# Shaping a nanobody against an RNA-binding domain of ribonuclease 3

The starting design is a nanobody that sits against the double-stranded RNA-binding (DRBM) domain of *Legionella pneumophila* ribonuclease 3. Its CDR1 and CDR2 loops meet a target strand, while CDR3 reaches a neighbouring helix.

Target sequence: DAKTQLQEFLQASKFALPEYVLTKIEGDEHAQIFHVTCTIEGVSQVAYGTGPNRRKAEQLAAKAMLEQLQG

Starting nanobody: QVQLQESGGGLVQPGGSLRLSCAASGGTISSYQMSWVRQAPGEGREWVSSIALRSGRTFYADSVKGRFTIARDNVKNTLYLLMDSLKSDDTAVYYCAKEELEGDDVWALHWGQGTQVTVSS

A model of the two together, with the target as the first chain:
């Protein structure tokens, strides 16, 4: 999955592991949308993901970060 | 088990400032992603600010950006929220939160007891 792929890429490149920060929760208790930001120590790029739960939001943030870093 | 206790709230005039503190015991705040969340009467919880564990990068809701500052002091094991230019809309109970991140179904933030901030207008 994208989180695992990003971790492998960062380890191979000698960067720190990714951090996933919950930066916003929208909606009421029945229909929440989670906003997660992926950040990496020493890396200026920040990537975002959203989803109906934190896990899906993190996967999308990781996918977006991997796309930014691999270009 | 990490226990969180917020303090520093109170009654303040619009335009005023407060510093909230969140003291941790039973663990260290440097081991966790930490956030501030608030809840006004009759409303759902609103995320306010977070600080990333390793990078130290800070994030803010648009409603508080430029007015609030999150900081942590690993020596005192304490998270802070410095609030400037307070407005009546900032009236709420403020909670600090530790994120529980492991497992497929872990979505709950771990909360403290809260501290009341009231901005009179």
């Amino acid at each position: 999955d994208a989180k695992t792929q990003l971790q492998e890429f960062l380890q191979a490149s000698k960067f720190a592991l990714p951090e996933y920060v919950l930066t916003k929760i929208e909606g009421d208790e029945h229909a929440q949308i989670f906003h997660v930001t992926c950040t990496i120590e020493g890396v200026s790029q920040v990537a975002y993901g959203t989803g109906p739960n934190r896990r899906k939001a993190e996967q999308l943030a990781a996918k977006a970060m991997l796309e930014q870093l691999q270009g | 088990q990490v226990q969180l206790q917020e303090s520093g709230g109170g009654l303040v005039q619009p335009g005023g400032s407060l510093r909230l503190s969140c003291a941790a015991s039973g663990g260290t705040i440097s081991s966790y992603q930490m956030s501030w969340v608030r809840q006004a009467p009759g409303e759902g919880r609103e995320w306010v600010s977070s600080i990333a564990l390793r990078s130290g990068r800070t994030f803010y809701a648009d409603s508080v950006k430029g007015r609030f500052t999150i900081a942590r002091d690993n020596v005192k094991n304490t998270l802070y929220l410095l609030m400037d230019s307070l407005k009546s809309d900032d009236t709420a109970v403020y909670y600090c939160a530790k994120e529980e991140l492991e497992g497929d179904d872990v979505w709950a933030l771990h909360w403290g007891q809260g501290t009341q901030v009231t901005v009179s207008s």

Residues are numbered sequentially along each chain, without an antibody scheme. Binder Gln33 and Ser50 hydrogen-bond to the strand's backbone at Tyr20 and Leu22. At the helix, binder Glu99 and Asp104 form salt bridges with target Arg54 and Arg55. All structures and outcomes here are computed predictions, unverified by experiment.

## 1. Position 33

Does changing glutamine 33 to methionine compromise binding? Yes, predicted binding is weaker than the starting design's.

Binder Gln33 bonds to the backbone of target Tyr20 and rests against Val21. Methionine is similar in length but lacks the amide, which may be why the variant has no reliable placement.

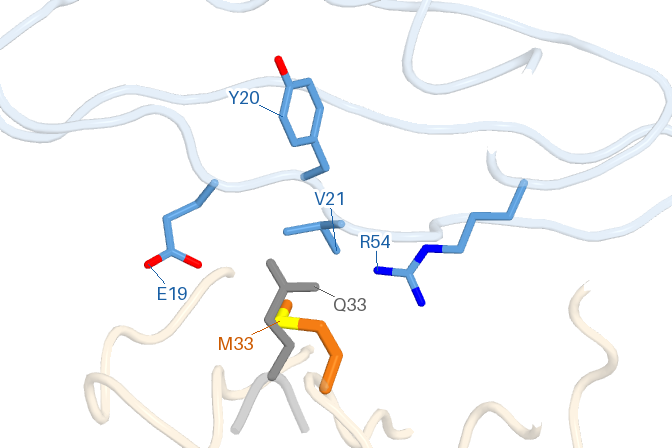
Glutamine 33 to methionine, with the old side chain gray, the new one orange, and target residues including Tyr20 and Val21 blue. In every panel, a dashed line is a polar contact in that particular model; the text follows the consensus of the predictions, so the two can differ.

## 2. Positions 33, 53 and 99

Would a variant with glutamine 33 to tryptophan, leucine 53 to asparagine and glutamate 99 to histidine outcompete the current lead? No, it is predicted to lose.

Its position is uncertain. Removing both the amide that bonds to target Tyr20 and the charge that pairs with target Arg54 plausibly hurts.

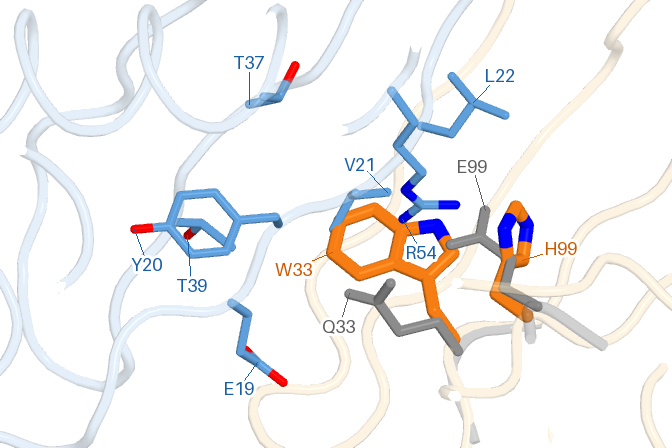
Glutamine 33 to tryptophan and glutamate 99 to histidine, overlaid on the earlier pose near target Tyr20 and Arg54.

## 3. Positions 50, 52 and 99

How do serine 50 to isoleucine, alanine 52 to lysine and glutamate 99 to methionine affect recognition? Modelled recognition suffers.

No dependable pose emerges. Isoleucine lacks the hydroxyl that bonds to target Leu22, lysine may crowd target Val21, and methionine cannot form a salt bridge.

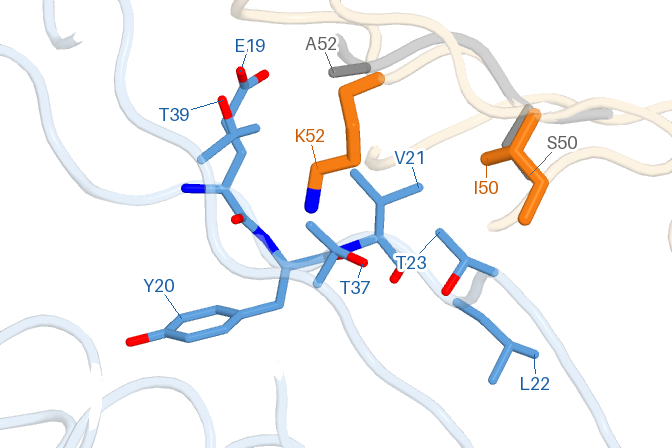
Alanine 52 to lysine and serine 50 to isoleucine, overlaid on the earlier pose near target Val21 and Leu22.

## 4. Positions 55, 99 and 101

Would serine 55 to arginine, glutamate 99 to aspartate and leucine 101 to glutamine disrupt binding? Yes, disruption is predicted.

Binder Ser55 hydrogen-bonds to target Glu19, while the other two residues contact target Arg54. Arginine may be too bulky to replace serine, though the new contacts are unresolved.

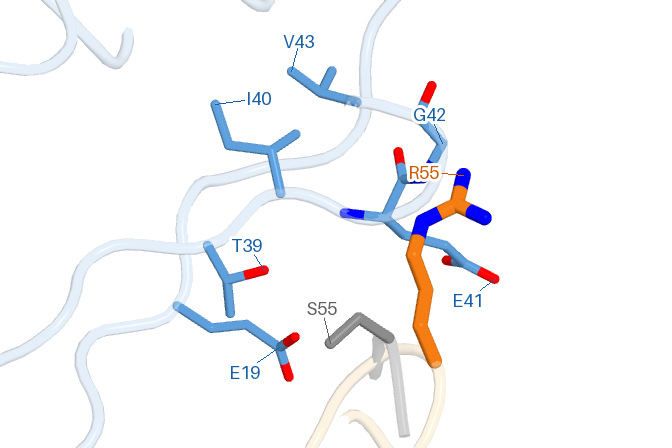
Serine 55 to arginine, overlaid on the earlier pose near target Glu19 and Glu41.

## 5. Positions 35, 55 and 104

Do serine 35 to phenylalanine, serine 55 to lysine and aspartate 104 to serine leave binding intact? No, they impair computed binding.

The pose is unclear. Phenylalanine may crowd target Leu22, and the acid paired with target Arg55 is gone. A positive charge near target Glu19 and Glu41 apparently cannot compensate.

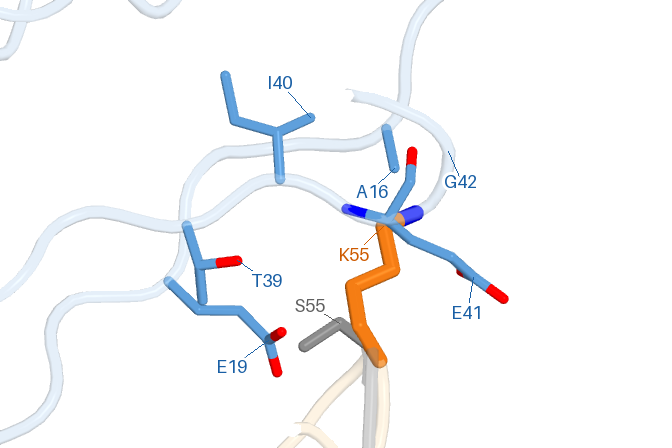
Serine 55 to lysine, overlaid on the earlier pose near target Glu19 and Glu41.

## 6. Position 107

Would one expect tryptophan 107 to threonine to weaken binding? No, comparable binding is expected.

Binder Trp107 lies against target Phe34, Asn53 and Arg54, and the variant cannot be placed reliably, so the contacts don't explain the tie. The starting design remains the current lead.

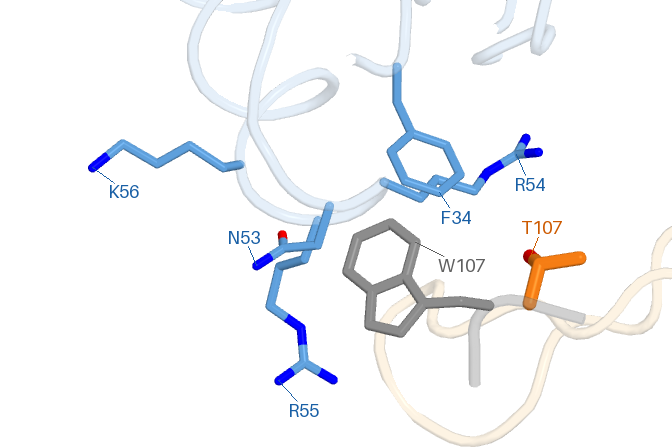
Tryptophan 107 to threonine beside target Phe34, Asn53 and Arg54.

## 7. Positions 99, 101 and 106

Do glutamate 99 to proline, leucine 101 to glutamate and valine 106 to glutamate compromise binding? No, they strengthen predicted binding, and all are carried forward.

Binder positions 99 and 101 lose their contacts with target Arg54, salt bridge included, and Glu106 only grazes it. However, binder Gln33 and Leu109 gain contacts with target Leu22. Proline may reshape CDR3, while the acids may suit the basic helix.

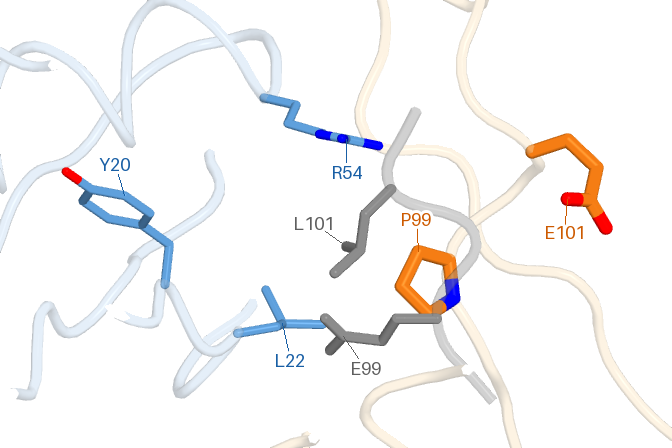
Glutamate 99 to proline and leucine 101 to glutamate near target Leu22 and Arg54.

## 8. Position 100

Would a glutamate 100 to aspartate variant outcompete the current lead? Plausibly not, as their predicted binding is evenly matched.

The shorter acid keeps its charge and gives up only a faint contact with target Arg54. The change is not kept.

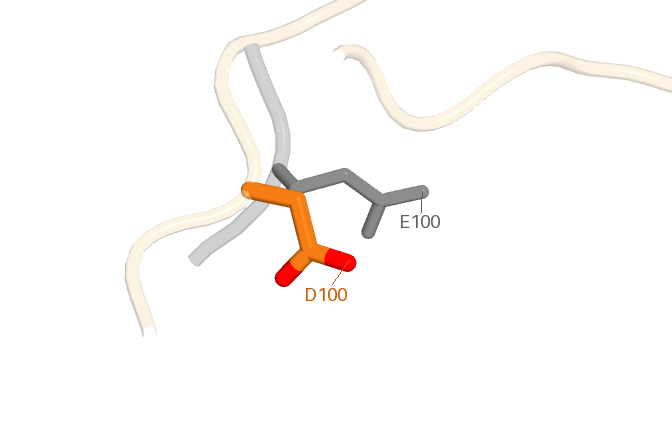
Glutamate 100 to aspartate, with no target residue close enough to draw.

## 9. Position 53

What does leucine 53 to tryptophan do to recognition? Predicted recognition improves, making this the current lead.

Binder Leu53 only brushes target Glu19 by now, whereas Trp53 bonds to it through its own backbone, so the ring may help by positioning the loop. Binder Ser55 and Pro99 also gain packing, although Gln33 loses its bond to target Tyr20.

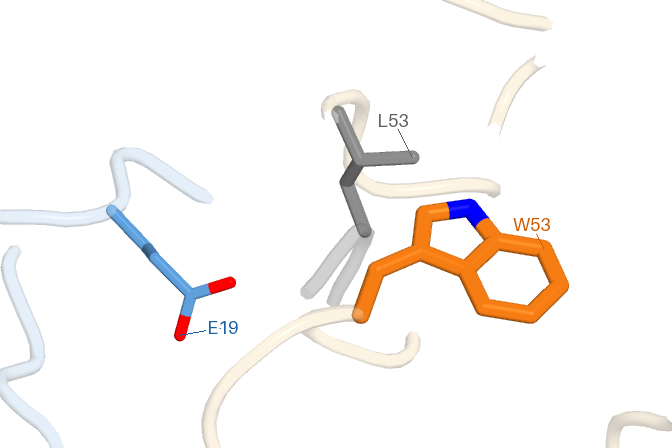
Leucine 53 to tryptophan beside target Glu19.

## 10. Positions 100, 102 and 109

Would glutamate 100 to aspartate, glutamate 102 to aspartate and leucine 109 to phenylalanine disrupt binding? No, they greatly enhance modelled binding, and all are kept.

The nanobody shifts. Its Leu109 has no steady contact going into this round, but Phe109 settles against target Leu22 and Arg54, plausibly good partners for a flat, nonpolar ring. Binder Gln33 gains a hydrogen bond to target Glu58, and binder Gly103 one to target Arg55. The aspartates make little or no contact but may influence loop shape.

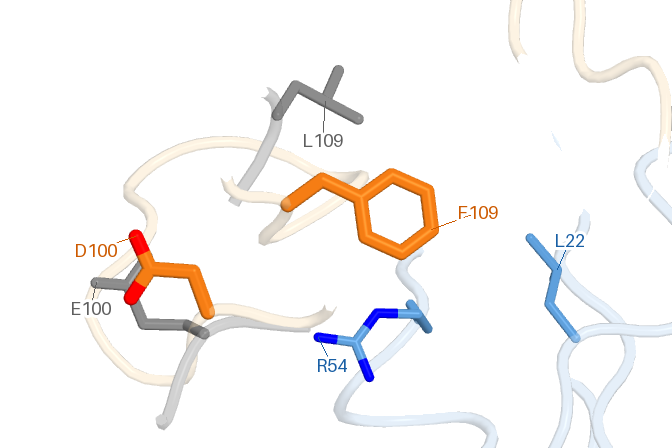
Leucine 109 to phenylalanine and glutamate 100 to aspartate near target Leu22 and Arg54, with the old binder overlaid on the new pose.

## 11. Positions 33, 50 and 52

Do glutamine 33 to alanine, serine 50 to asparagine and alanine 52 to tyrosine leave binding intact? No, predicted binding is severely impaired.

No clear pose remains. Alanine cannot reproduce glutamine's hydrogen bonds to target Tyr20, Leu22 and Glu58, and tyrosine probably overfills the space beside target Glu19 and Val21.

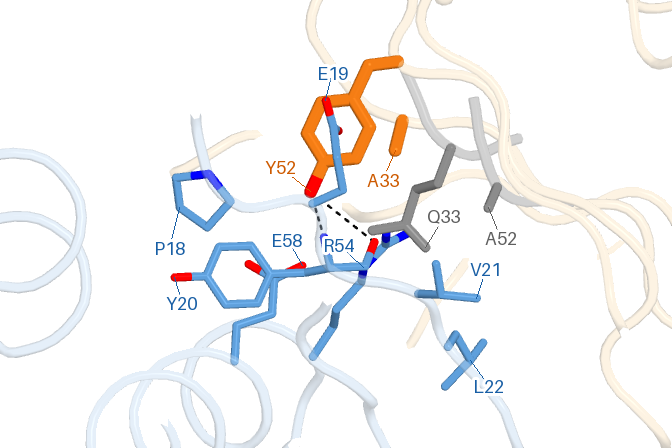
Glutamine 33 to alanine and alanine 52 to tyrosine near target Glu19, Val21 and Glu58.

## 12. Positions 33, 51 and 106

Should we anticipate weaker binding from glutamine 33 to asparagine, isoleucine 51 to leucine and glutamate 106 to aspartate? Yes, much weaker binding is predicted.

Binder Asn33 still bonds to target Tyr20 but misses Leu22 and Glu58. Binder Asp106 keeps glutamate's contacts, and position 51 hardly contacts the target. The shorter amide is the likeliest cause, though it isn't tested alone.

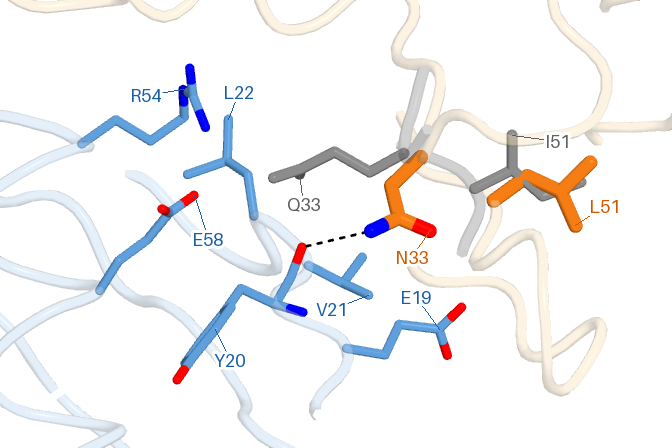
Glutamine 33 to asparagine and isoleucine 51 to leucine near target Tyr20, Leu22 and Glu58.

## 13. Positions 54, 99 and 103

Do binder arginine 54 to tryptophan, proline 99 to tryptophan and glycine 103 to asparagine compromise binding? Yes, computed binding falls sharply.

The variant has no trustworthy placement. Tryptophan cannot replace arginine's salt bridge with target Glu41, and losing proline and glycine may distort CDR3 where it bonds to target Arg55.

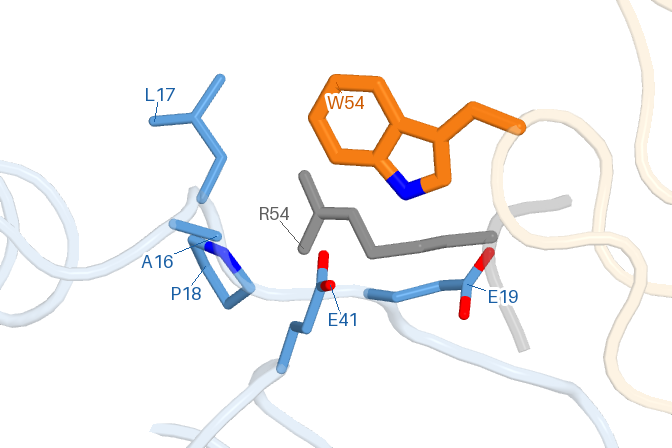
Binder arginine 54 to tryptophan near target Leu17, Glu19 and Glu41.

## 14. Positions 50, 59 and 105

Would a variant with serine 50 to aspartate, phenylalanine 59 to isoleucine and aspartate 105 to asparagine outcompete the current lead? No, it is predicted to lose badly.

The pose is uncertain. Binder Asp50 may bury a charge where serine bonds to target Leu22, and isoleucine probably covers target Val21 and Thr23 less well than a ring.

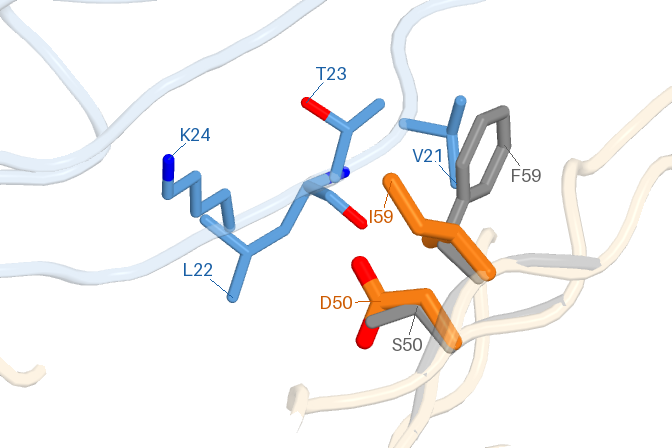
Phenylalanine 59 to isoleucine and serine 50 to aspartate, overlaid on the earlier pose near target Val21, Leu22 and Thr23.

## 15. Positions 53, 106 and 109

How does recognition respond to tryptophan 53 to leucine, glutamate 106 to proline and phenylalanine 109 to leucine? Predicted recognition suffers greatly.

Binder Leu53 loses the bond to target Glu19, and binder Leu109 no longer reaches target Leu22. Proline, which has no backbone NH, loses the backbone bond with target Arg54 and the packing against Phe34 and Asn53. Each loss may contribute.

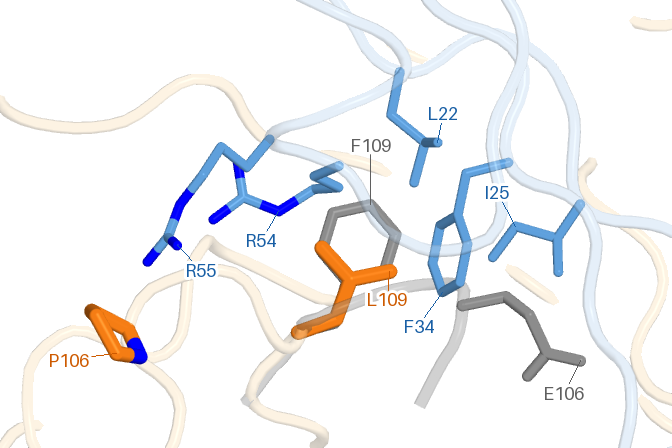
Glutamate 106 to proline and phenylalanine 109 to leucine near target Leu22, Phe34 and Arg54, with the old binder overlaid on the new pose.

## 16. Positions 103, 108 and 109

Would glycine 103 to serine, alanine 108 to glycine and phenylalanine 109 to leucine disrupt binding? Yes, modelled binding weakens, and the current lead stands.

Binder positions 103 and 108 keep their backbone hydrogen bonds. But glycine loses the packing against target Arg55, while leucine leaves target Leu22 and only skims Arg54, suggesting that side-chain bulk matters here.

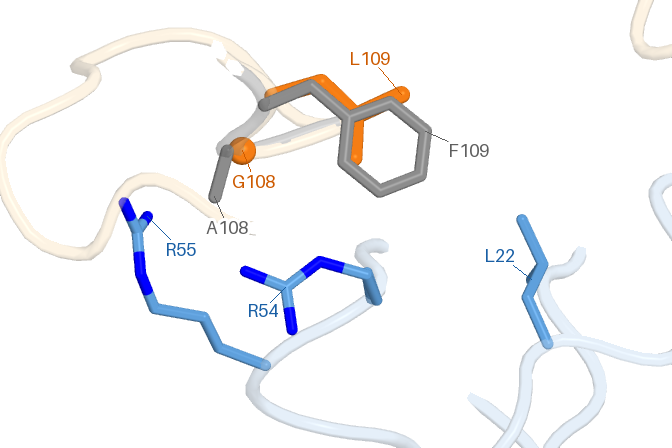
Alanine 108 to glycine and phenylalanine 109 to leucine near target Leu22, Arg54 and Arg55.

## What this target wants

The best design comes from round 10 and includes the changes from rounds 7 and 9. It is predicted to bind far better than the start, with a confidently modelled interface.

Final nanobody: QVQLQESGGGLVQPGGSLRLSCAASGGTISSYQMSWVRQAPGEGREWVSSIAWRSGRTFYADSVKGRFTIARDNVKNTLYLLMDSLKSDDTAVYYCAKPDEDGDDEWAFHWGQGTQVTVSS

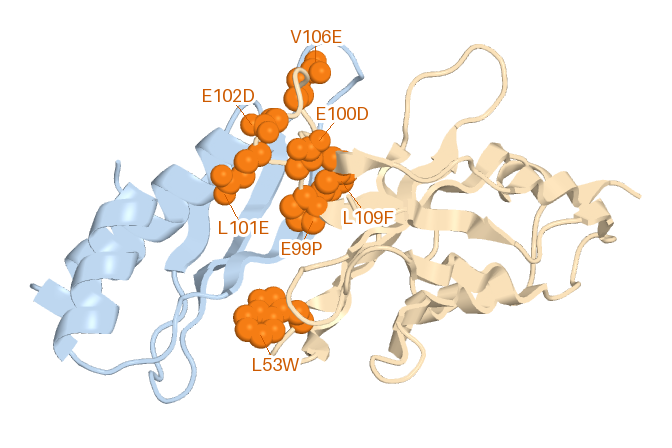
The final complex, with the target pale blue, the binder pale orange and side chains that differ from the start as orange spheres.

Along the target strand, the predictions favor well-placed hydrogen bonds. Binder Gln33 reaches both strand and helix, and every variant replacing it fares worse. They also favor binder Trp53 and, on evidence from combined changes only, small residues at 50, 52 and 55, a ring at 59, and arginine at 54 facing target Glu41.

At the helix, they favor backbone bonds from binder Gly103, Glu106, Trp107 and Ala108 to target Arg54 and Arg55, with an aromatic at binder position 109 spanning target Leu22 and Arg54. The original salt bridge from binder position 99 appears dispensable. They argue against shortening binder Gln33, adding bulk or charge at the small CDR2 positions, and trimming the side chains at 108 and 109.